Biochemist: A leucine on the target, a DUF6948 domain-containing protein from Chitinophagaceae, meets a strand and two helices of this 73-residue minibinder.

The target sequence is MATQKLFEKDKFYIIRADKAGMFMGKIDFVNGSQIGVRSLRRLYYWKGALDATQLAKCGVSQPKSCKFSEQLDDTDLSVINNLIEFHPMTDDAIKSINSVPAWKN

The starting binder is EYRLIADGEAYTRKSLEAMPGMTPHMLRTMEQMMRAARNRDYDRFFELMEEARNDPEFRNFSGLPDFLFFPAR

This is the structural model for those sequences.
Amino acid sequence: MATQKLFEKDKFYIIRADKAGMFMGKIDFVNGSQIGVRSLRRLYYWKGALDATQLAKCGVSQPKSCKFSEQLDDTDLSVINNLIEFHPMTDDAIKSINSVPAWKN
Amino acid sequence: EYRLIADGEAYTRKSLEAMPGMTPHMLRTMEQMMRAARNRDYDRFFELMEEARNDPEFRNFSGLPDFLFFPAR
């Protein structure tokens, strides 16, 4: 199988998938609409960003109002289907989103 | 010790072994996929996934997520 170079290895991305939702993580592969992700963080709810693009560029302006999962270990591969888009995160966006503690229900 | 996360569910050797209807062949294939994923050997990972897609045991088994083997469905 030929792998197209659509992403930089070990770089964090905002990832949006149709049914699965919004995520942050490092991309290991893209295979059609299927994406393999490491160090995954699920963004259940965010406040202070309009969409995936603003999340990737600026992060969140209201981190205390956000509900994000704990980040998975880098050894865990997460396979997400129905990929819509992914965007490289700026350092500022990474710092912003990393400031959000894991949501514990 | 290896796990694969698909559609929000974590699959380990133990959880796979416990599934009703899991055959030894299916278990070996899933273990090889999990090992390939841990080693980031994605050529092997997709080779195994394609083998599973074409295998009647996997196609008739309902305990694994369809998106792993049939991503457009």

Structural biologist: That is Leu77. The binder's Ile5 pairs backbone to backbone with it and with target Val79. All structures and binding effects here are computed predictions, not measurements.

Biochemist: Suppose the first trial introduces L4R and A37Y into the binder. Both original residues rest against target Leu77, and Ala37's backbone hydrogen-bonds to target Arg38. What happens?

Structural biologist: Predicted binding weakens sharply, and no reliable binding mode emerges. Either charge or bulk beside Leu77 could be responsible. The starting sequence remains the working design.

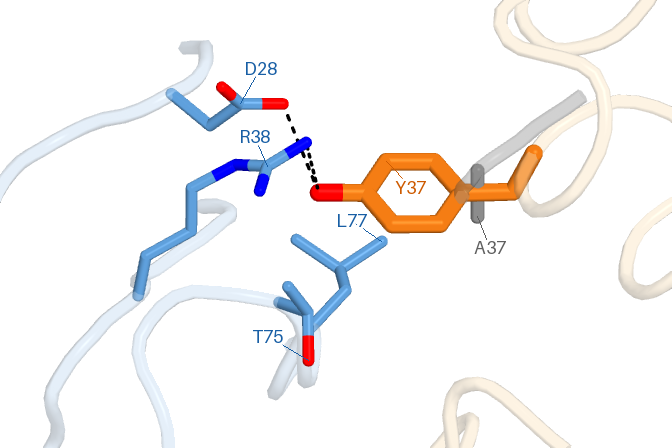
A37Y near target Asp28, Arg38, Thr75 and Leu77, with the old side chain gray, the new one orange and target residues blue. In every panel, a dashed line is a polar contact in that particular model; the text goes by what most predictions agree on, which may be fewer bonds.

Biochemist: Binder Met49 only grazes target Gln34. Does M49Q make it stick better?

Structural biologist: Yes, predicted binding improves. Gln49 hydrogen-bonds to Gln34, and binder Arg40 now lies against target Arg38. An amide probably suits this polar partner better than methionine does. M49Q joins the working design.

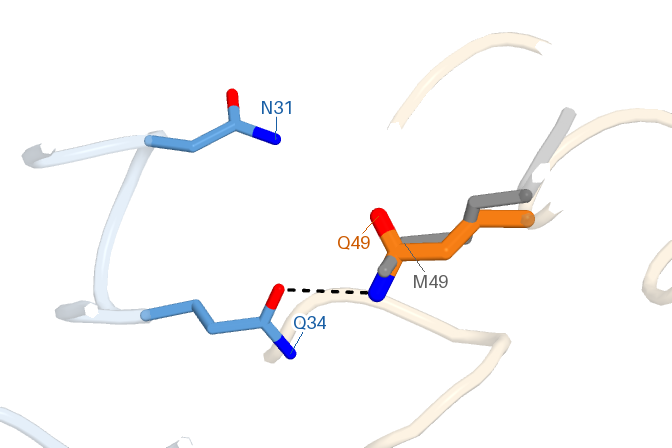
M49Q with target Asn31 and Gln34.

Biochemist: How would D7G with A72P change the interaction? Binder Asp7 brushes target Val79, while Ala72 has no regular partner.

Structural biologist: It is predicted to weaken. The binder shifts, with Gly7 grazing target Lys19 and Pro72 grazing Ser33 and Asn81. Binder Arg3 takes over Ile5's backbone pairing with Leu77. Altered loop flexibility may be responsible, through either mutation.

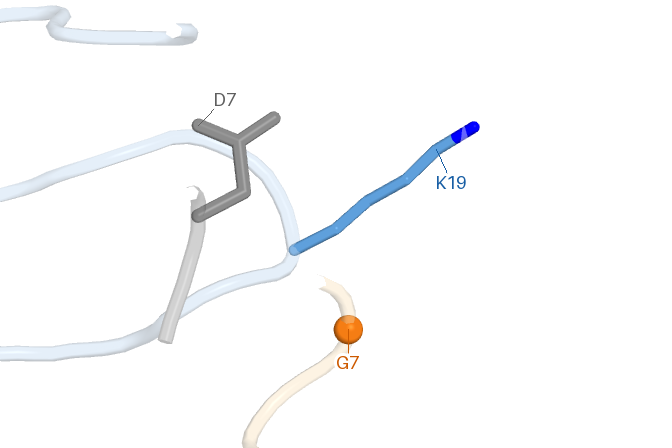
D7G near target Lys19, with the old binder laid onto the new pose.

Biochemist: Binder Tyr42 hydrogen-bonds to target Asp28 and Arg38 and lies against Asp28, Phe29 and Leu77. Is Y42W worth pursuing?

Structural biologist: No, it is expected to bind far worse, and it cannot be placed reliably. Tryptophan is larger and lacks the hydroxyl, so it probably cannot reproduce those bonds.

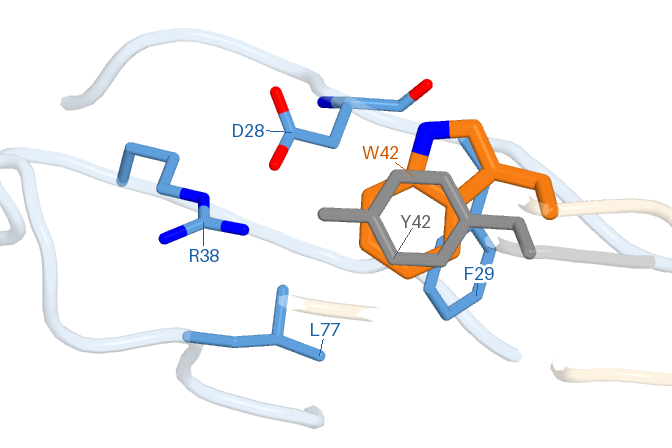
Y42W among target Asp28, Phe29, Arg38 and Leu77.

Biochemist: Good or bad for binding: R3M, replacing the arginine salt-bridged to target Asp76?

Structural biologist: Bad, as modelled. Met3 still touches Asp76, and binder Asp7 gains contact with target Ala20, but Ile5 loses its packing against Leu77. Neutral contact apparently cannot replace the charge pair.

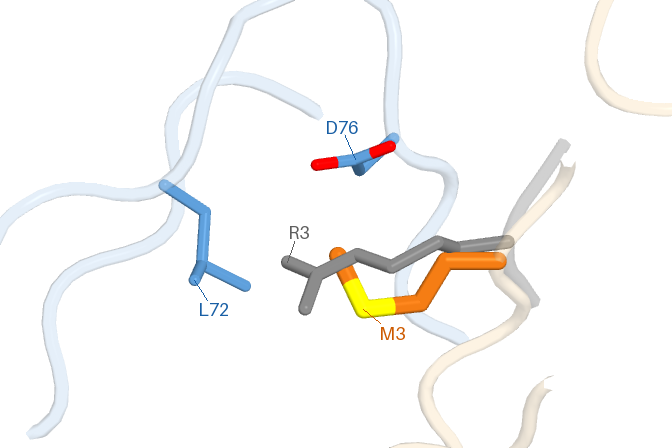
R3M beside target Leu72 and Asp76.

Biochemist: Binder Phe46 sits against target Phe29 and Asn31. Is F46Q favourable or unfavourable?

Structural biologist: Strongly unfavourable in the prediction, with no convincing complex. A flexible amide is probably a poor substitute for a ring against Phe29.

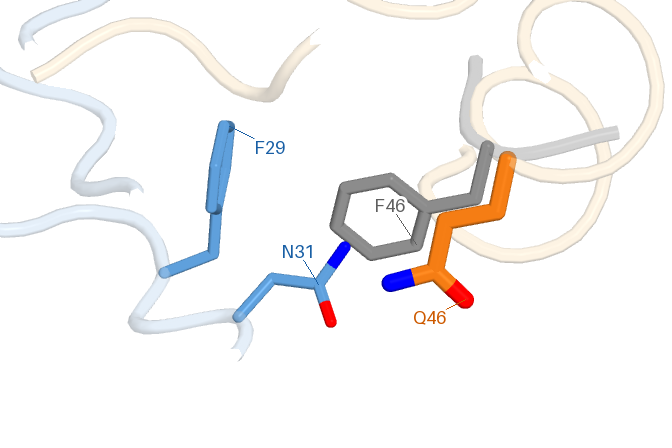
F46Q laid onto the earlier pose, beside target Phe29 and Asn31.

Biochemist: Suppose L4F and D7N come together, where the binder leans on target Leu77 and brushes Val79, respectively. What happens?

Structural biologist: Binding is expected to weaken. Phe4 hardly reaches Leu77, Ile5 loses its packing there, and Asn7 skims target Ala20 and Val79. The ring may fit poorly, though this trial cannot separate the mutations.

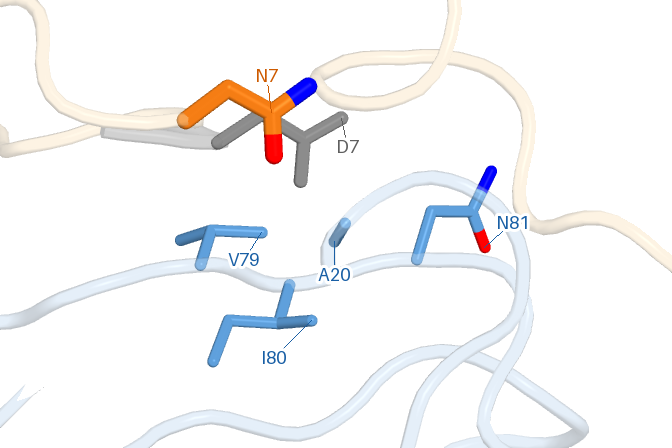
D7N near target Ala20, Val79, Ile80 and Asn81.

Biochemist: Binder Phe45 also rests on Leu77. Does F45W tighten the grip?

Structural biologist: No, predicted binding stays roughly where it was. Trp45 touches target Leu77 and Val79, while binder Ile5 loses contact with target Leu72, so gain and loss may cancel. The working design keeps Phe45.

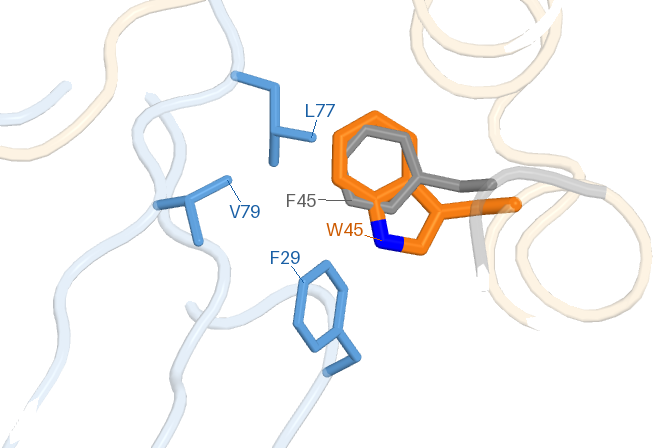
F45W with target Phe29, Leu77 and Val79.

Biochemist: How would L4E with F46Y change things? Leu4 meets target Leu77, and Phe46 meets target Phe29 and Asn31.

Structural biologist: They greatly weaken computed binding, leaving no dependable pose. A charge beside Leu77 or an extra hydroxyl near Phe29 could each disturb nonpolar packing.

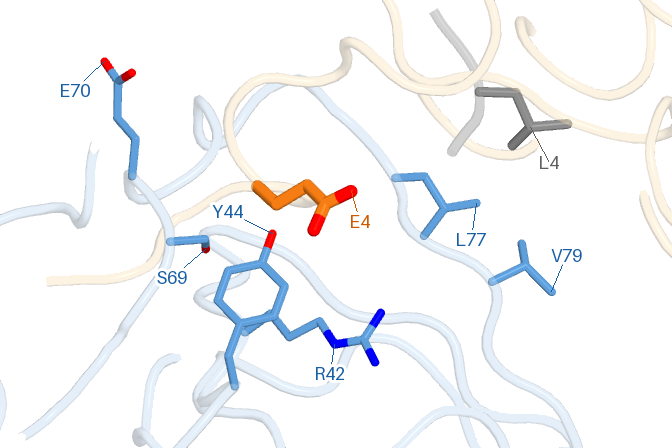
L4E laid onto the earlier pose, with target residues including Arg42, Glu70, Leu77 and Val79.

Biochemist: Is Y42A worth pursuing? It trims the binder tyrosine that bridges target Asp28 and Arg38.

Structural biologist: No, predicted binding is far worse, with no trustworthy arrangement. Since both larger and smaller replacements suffer, tyrosine's particular combination of ring and hydroxyl probably matters.

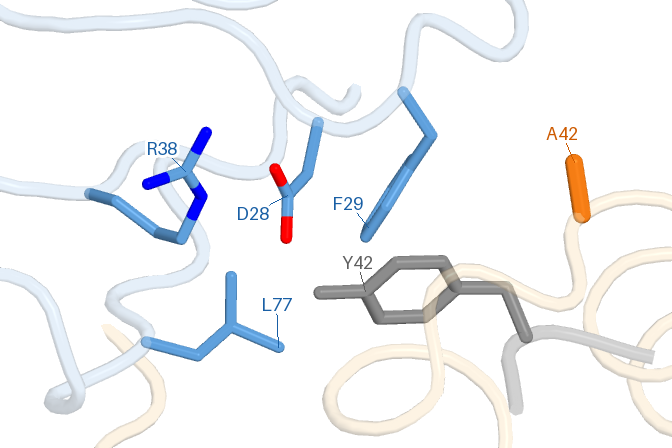
Y42A among target Asp28, Phe29, Arg38 and Leu77.

Biochemist: Good or bad: F67Y with A72N? Binder Phe67 touches target Asn81 and its backbone hydrogen-bonds to Gln34, while Ala72 makes no lasting contact.

Structural biologist: Very bad, by prediction. The binder finds no clear placement, so there are no contacts to show which mutation is responsible.

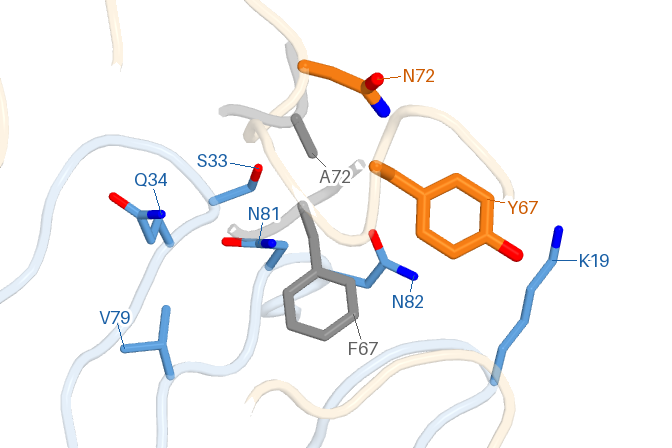
F67Y and A72N with target residues including Ser33, Gln34, Val79 and Asn81.

Biochemist: And F67Y alone, at that same contact with target Gln34 and Asn81: favourable or unfavourable?

Structural biologist: Strongly unfavourable in the model, so it could account for the previous result. Tyr67 touches target Asn82, and its backbone bonds to Asn81. The binder shifts, with its Glu1 pairing with Leu77 in place of Ile5. The added hydroxyl may not fit the original arrangement.

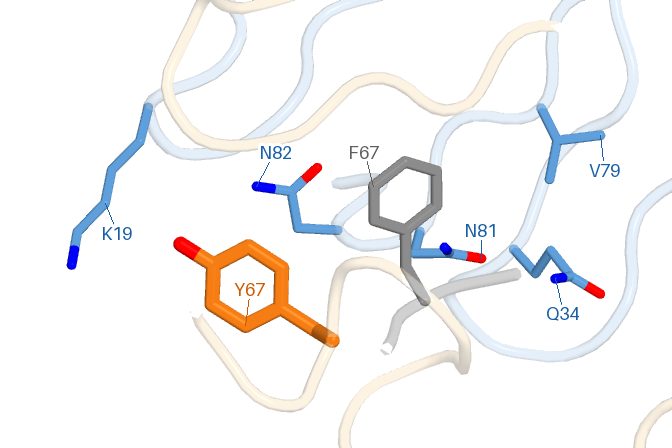
F67Y near target Lys19, Gln34, Val79, Asn81 and Asn82.

Biochemist: Suppose D7V accompanies Y42V. Asp7 skims target Val79, and Tyr42 bonds to target Asp28 and Arg38. What follows?

Structural biologist: Expected binding falls steeply, without a credible pose. Losing tyrosine is the likelier cause, given its other replacements, though D7V may contribute.

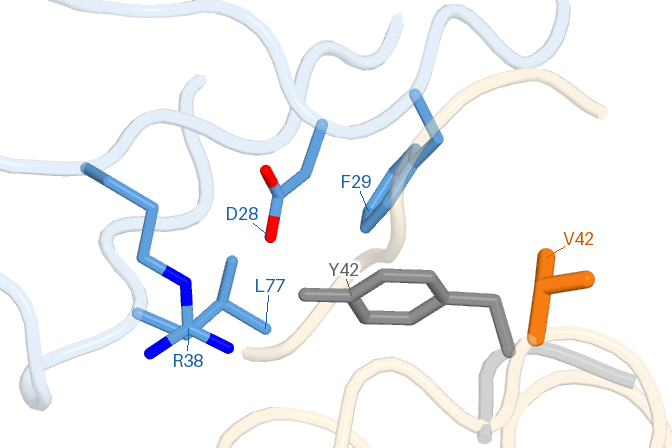
Y42V laid onto the earlier pose, among target Asp28, Phe29, Arg38 and Leu77.

Biochemist: Does D7N alone, at that glancing contact with Val79, help the binder stick?

Structural biologist: No, predicted binding is about the same, and Asp7 stays. Asn7 only brushes target Ala20 and Val79, so the charge seems unimportant. That points to L4F as the likely problem in their combined trial.

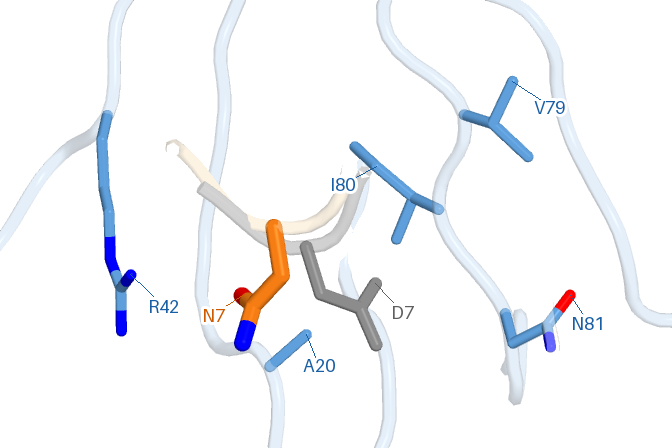
D7N with target Ala20, Arg42, Val79, Ile80 and Asn81.

Biochemist: How would R3L with R40K change the interaction? Binder Arg3 pairs with target Asp76. Arg40 forms salt bridges with target Asp28 and Asp74, bonds to Asp74's backbone and lies against target Arg38.

Structural biologist: It is predicted to weaken. Leu3 has no steady partner, and Lys40 loses the bridges while staying near the target's positive Arg38. Binder Leu4 and Ile5 lose their hold on Leu77. New contacts, including a salt bridge from binder Glu9 to target Arg42, apparently cannot compensate.

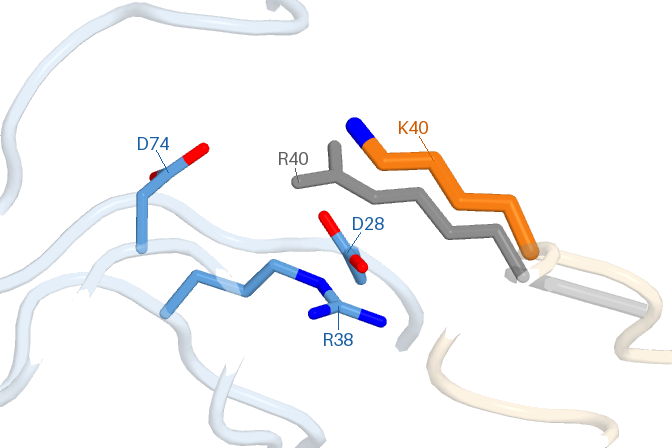
R40K beside target Asp28, Arg38 and Asp74.

Biochemist: The binder's own Arg38 rests against target Thr75. Is R38H worth pursuing?

Structural biologist: No, modelled binding is far worse. His38 makes no lasting contact, binder Ile5 loses packing against target Leu72 and Leu77, and Phe67 loses its bond to Gln34. Histidine may be too short, although the local contact hardly explains so large a drop.

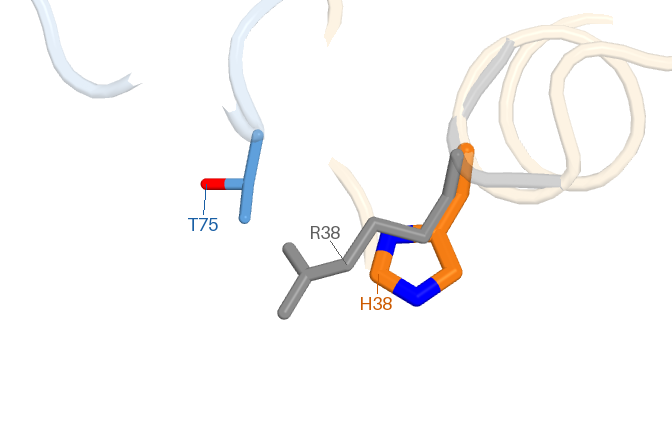
R38H beside target Thr75.

Biochemist: Good or bad: D66E with F69K? Neither original loop residue consistently touches the target.

Structural biologist: Good: predicted binding improves, and both enter the working design. Glu66 grazes target Asn81, Lys69 has no steady contact, and binder Arg73's backbone bonds to target Ser33. Meanwhile, binder Phe67 lets go of Gln34 and Asn81, and Arg40 loses its bond to Asp74's backbone. The loop may settle more comfortably, but the contacts neither clearly explain the gain nor single out a mutation.

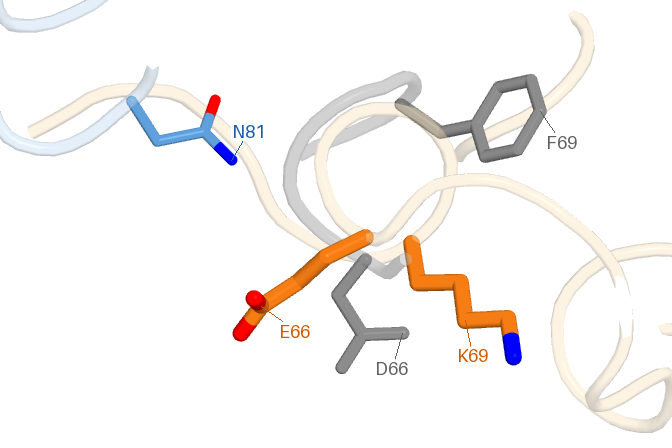
D66E and F69K with target Asn81.

Biochemist: Which design is best overall?

Structural biologist: The one carrying M49Q, D66E and F69K, which is predicted to bind far better than the start, with a confidently modelled interface.

Its sequence is EYRLIADGEAYTRKSLEAMPGMTPHMLRTMEQMMRAARNRDYDRFFELQEEARNDPEFRNFSGLPEFLKFPAR

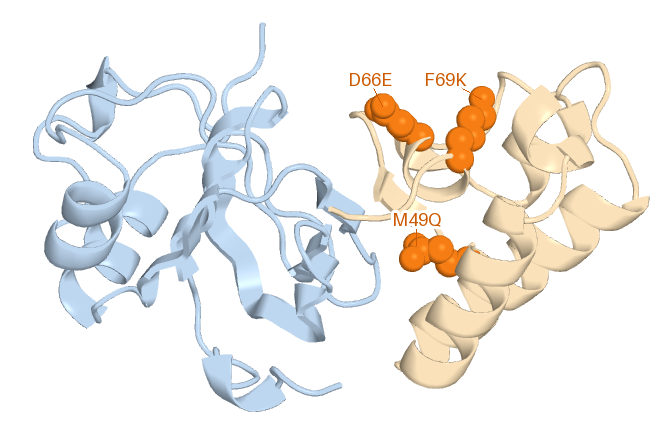
The final complex, with the target pale blue, the binder pale orange and the M49Q, D66E and F69K side chains as orange spheres.

Biochemist: What does this target want from a binder, then?

Structural biologist: The predictions favour backbone pairing from binder Ile5 to target Leu77 and Val79, with nonpolar packing around Leu77 from Leu4, Ala37 and an aromatic at 45, either phenylalanine or tryptophan. Beside target Phe29, they favour Phe46 and Tyr42, whose hydroxyl can reach target Asp28 and Arg38.

Around that core, they favour binder arginines at 3 and 40 facing the target's aspartates, arginine at 38 against Thr75, and glutamine at 49 facing Gln34. In the binder's tail, they prefer Phe67, with Glu66 and Lys69 taken together.

They argue against replacing Tyr42, putting glutamine at 46 or adding a hydroxyl at 67. Charge or extra bulk at 4 and bulk at 37 also look risky, although that evidence comes only from paired mutations. More broadly, they disfavour changes that pull Ile5 out of its pairing with Leu77.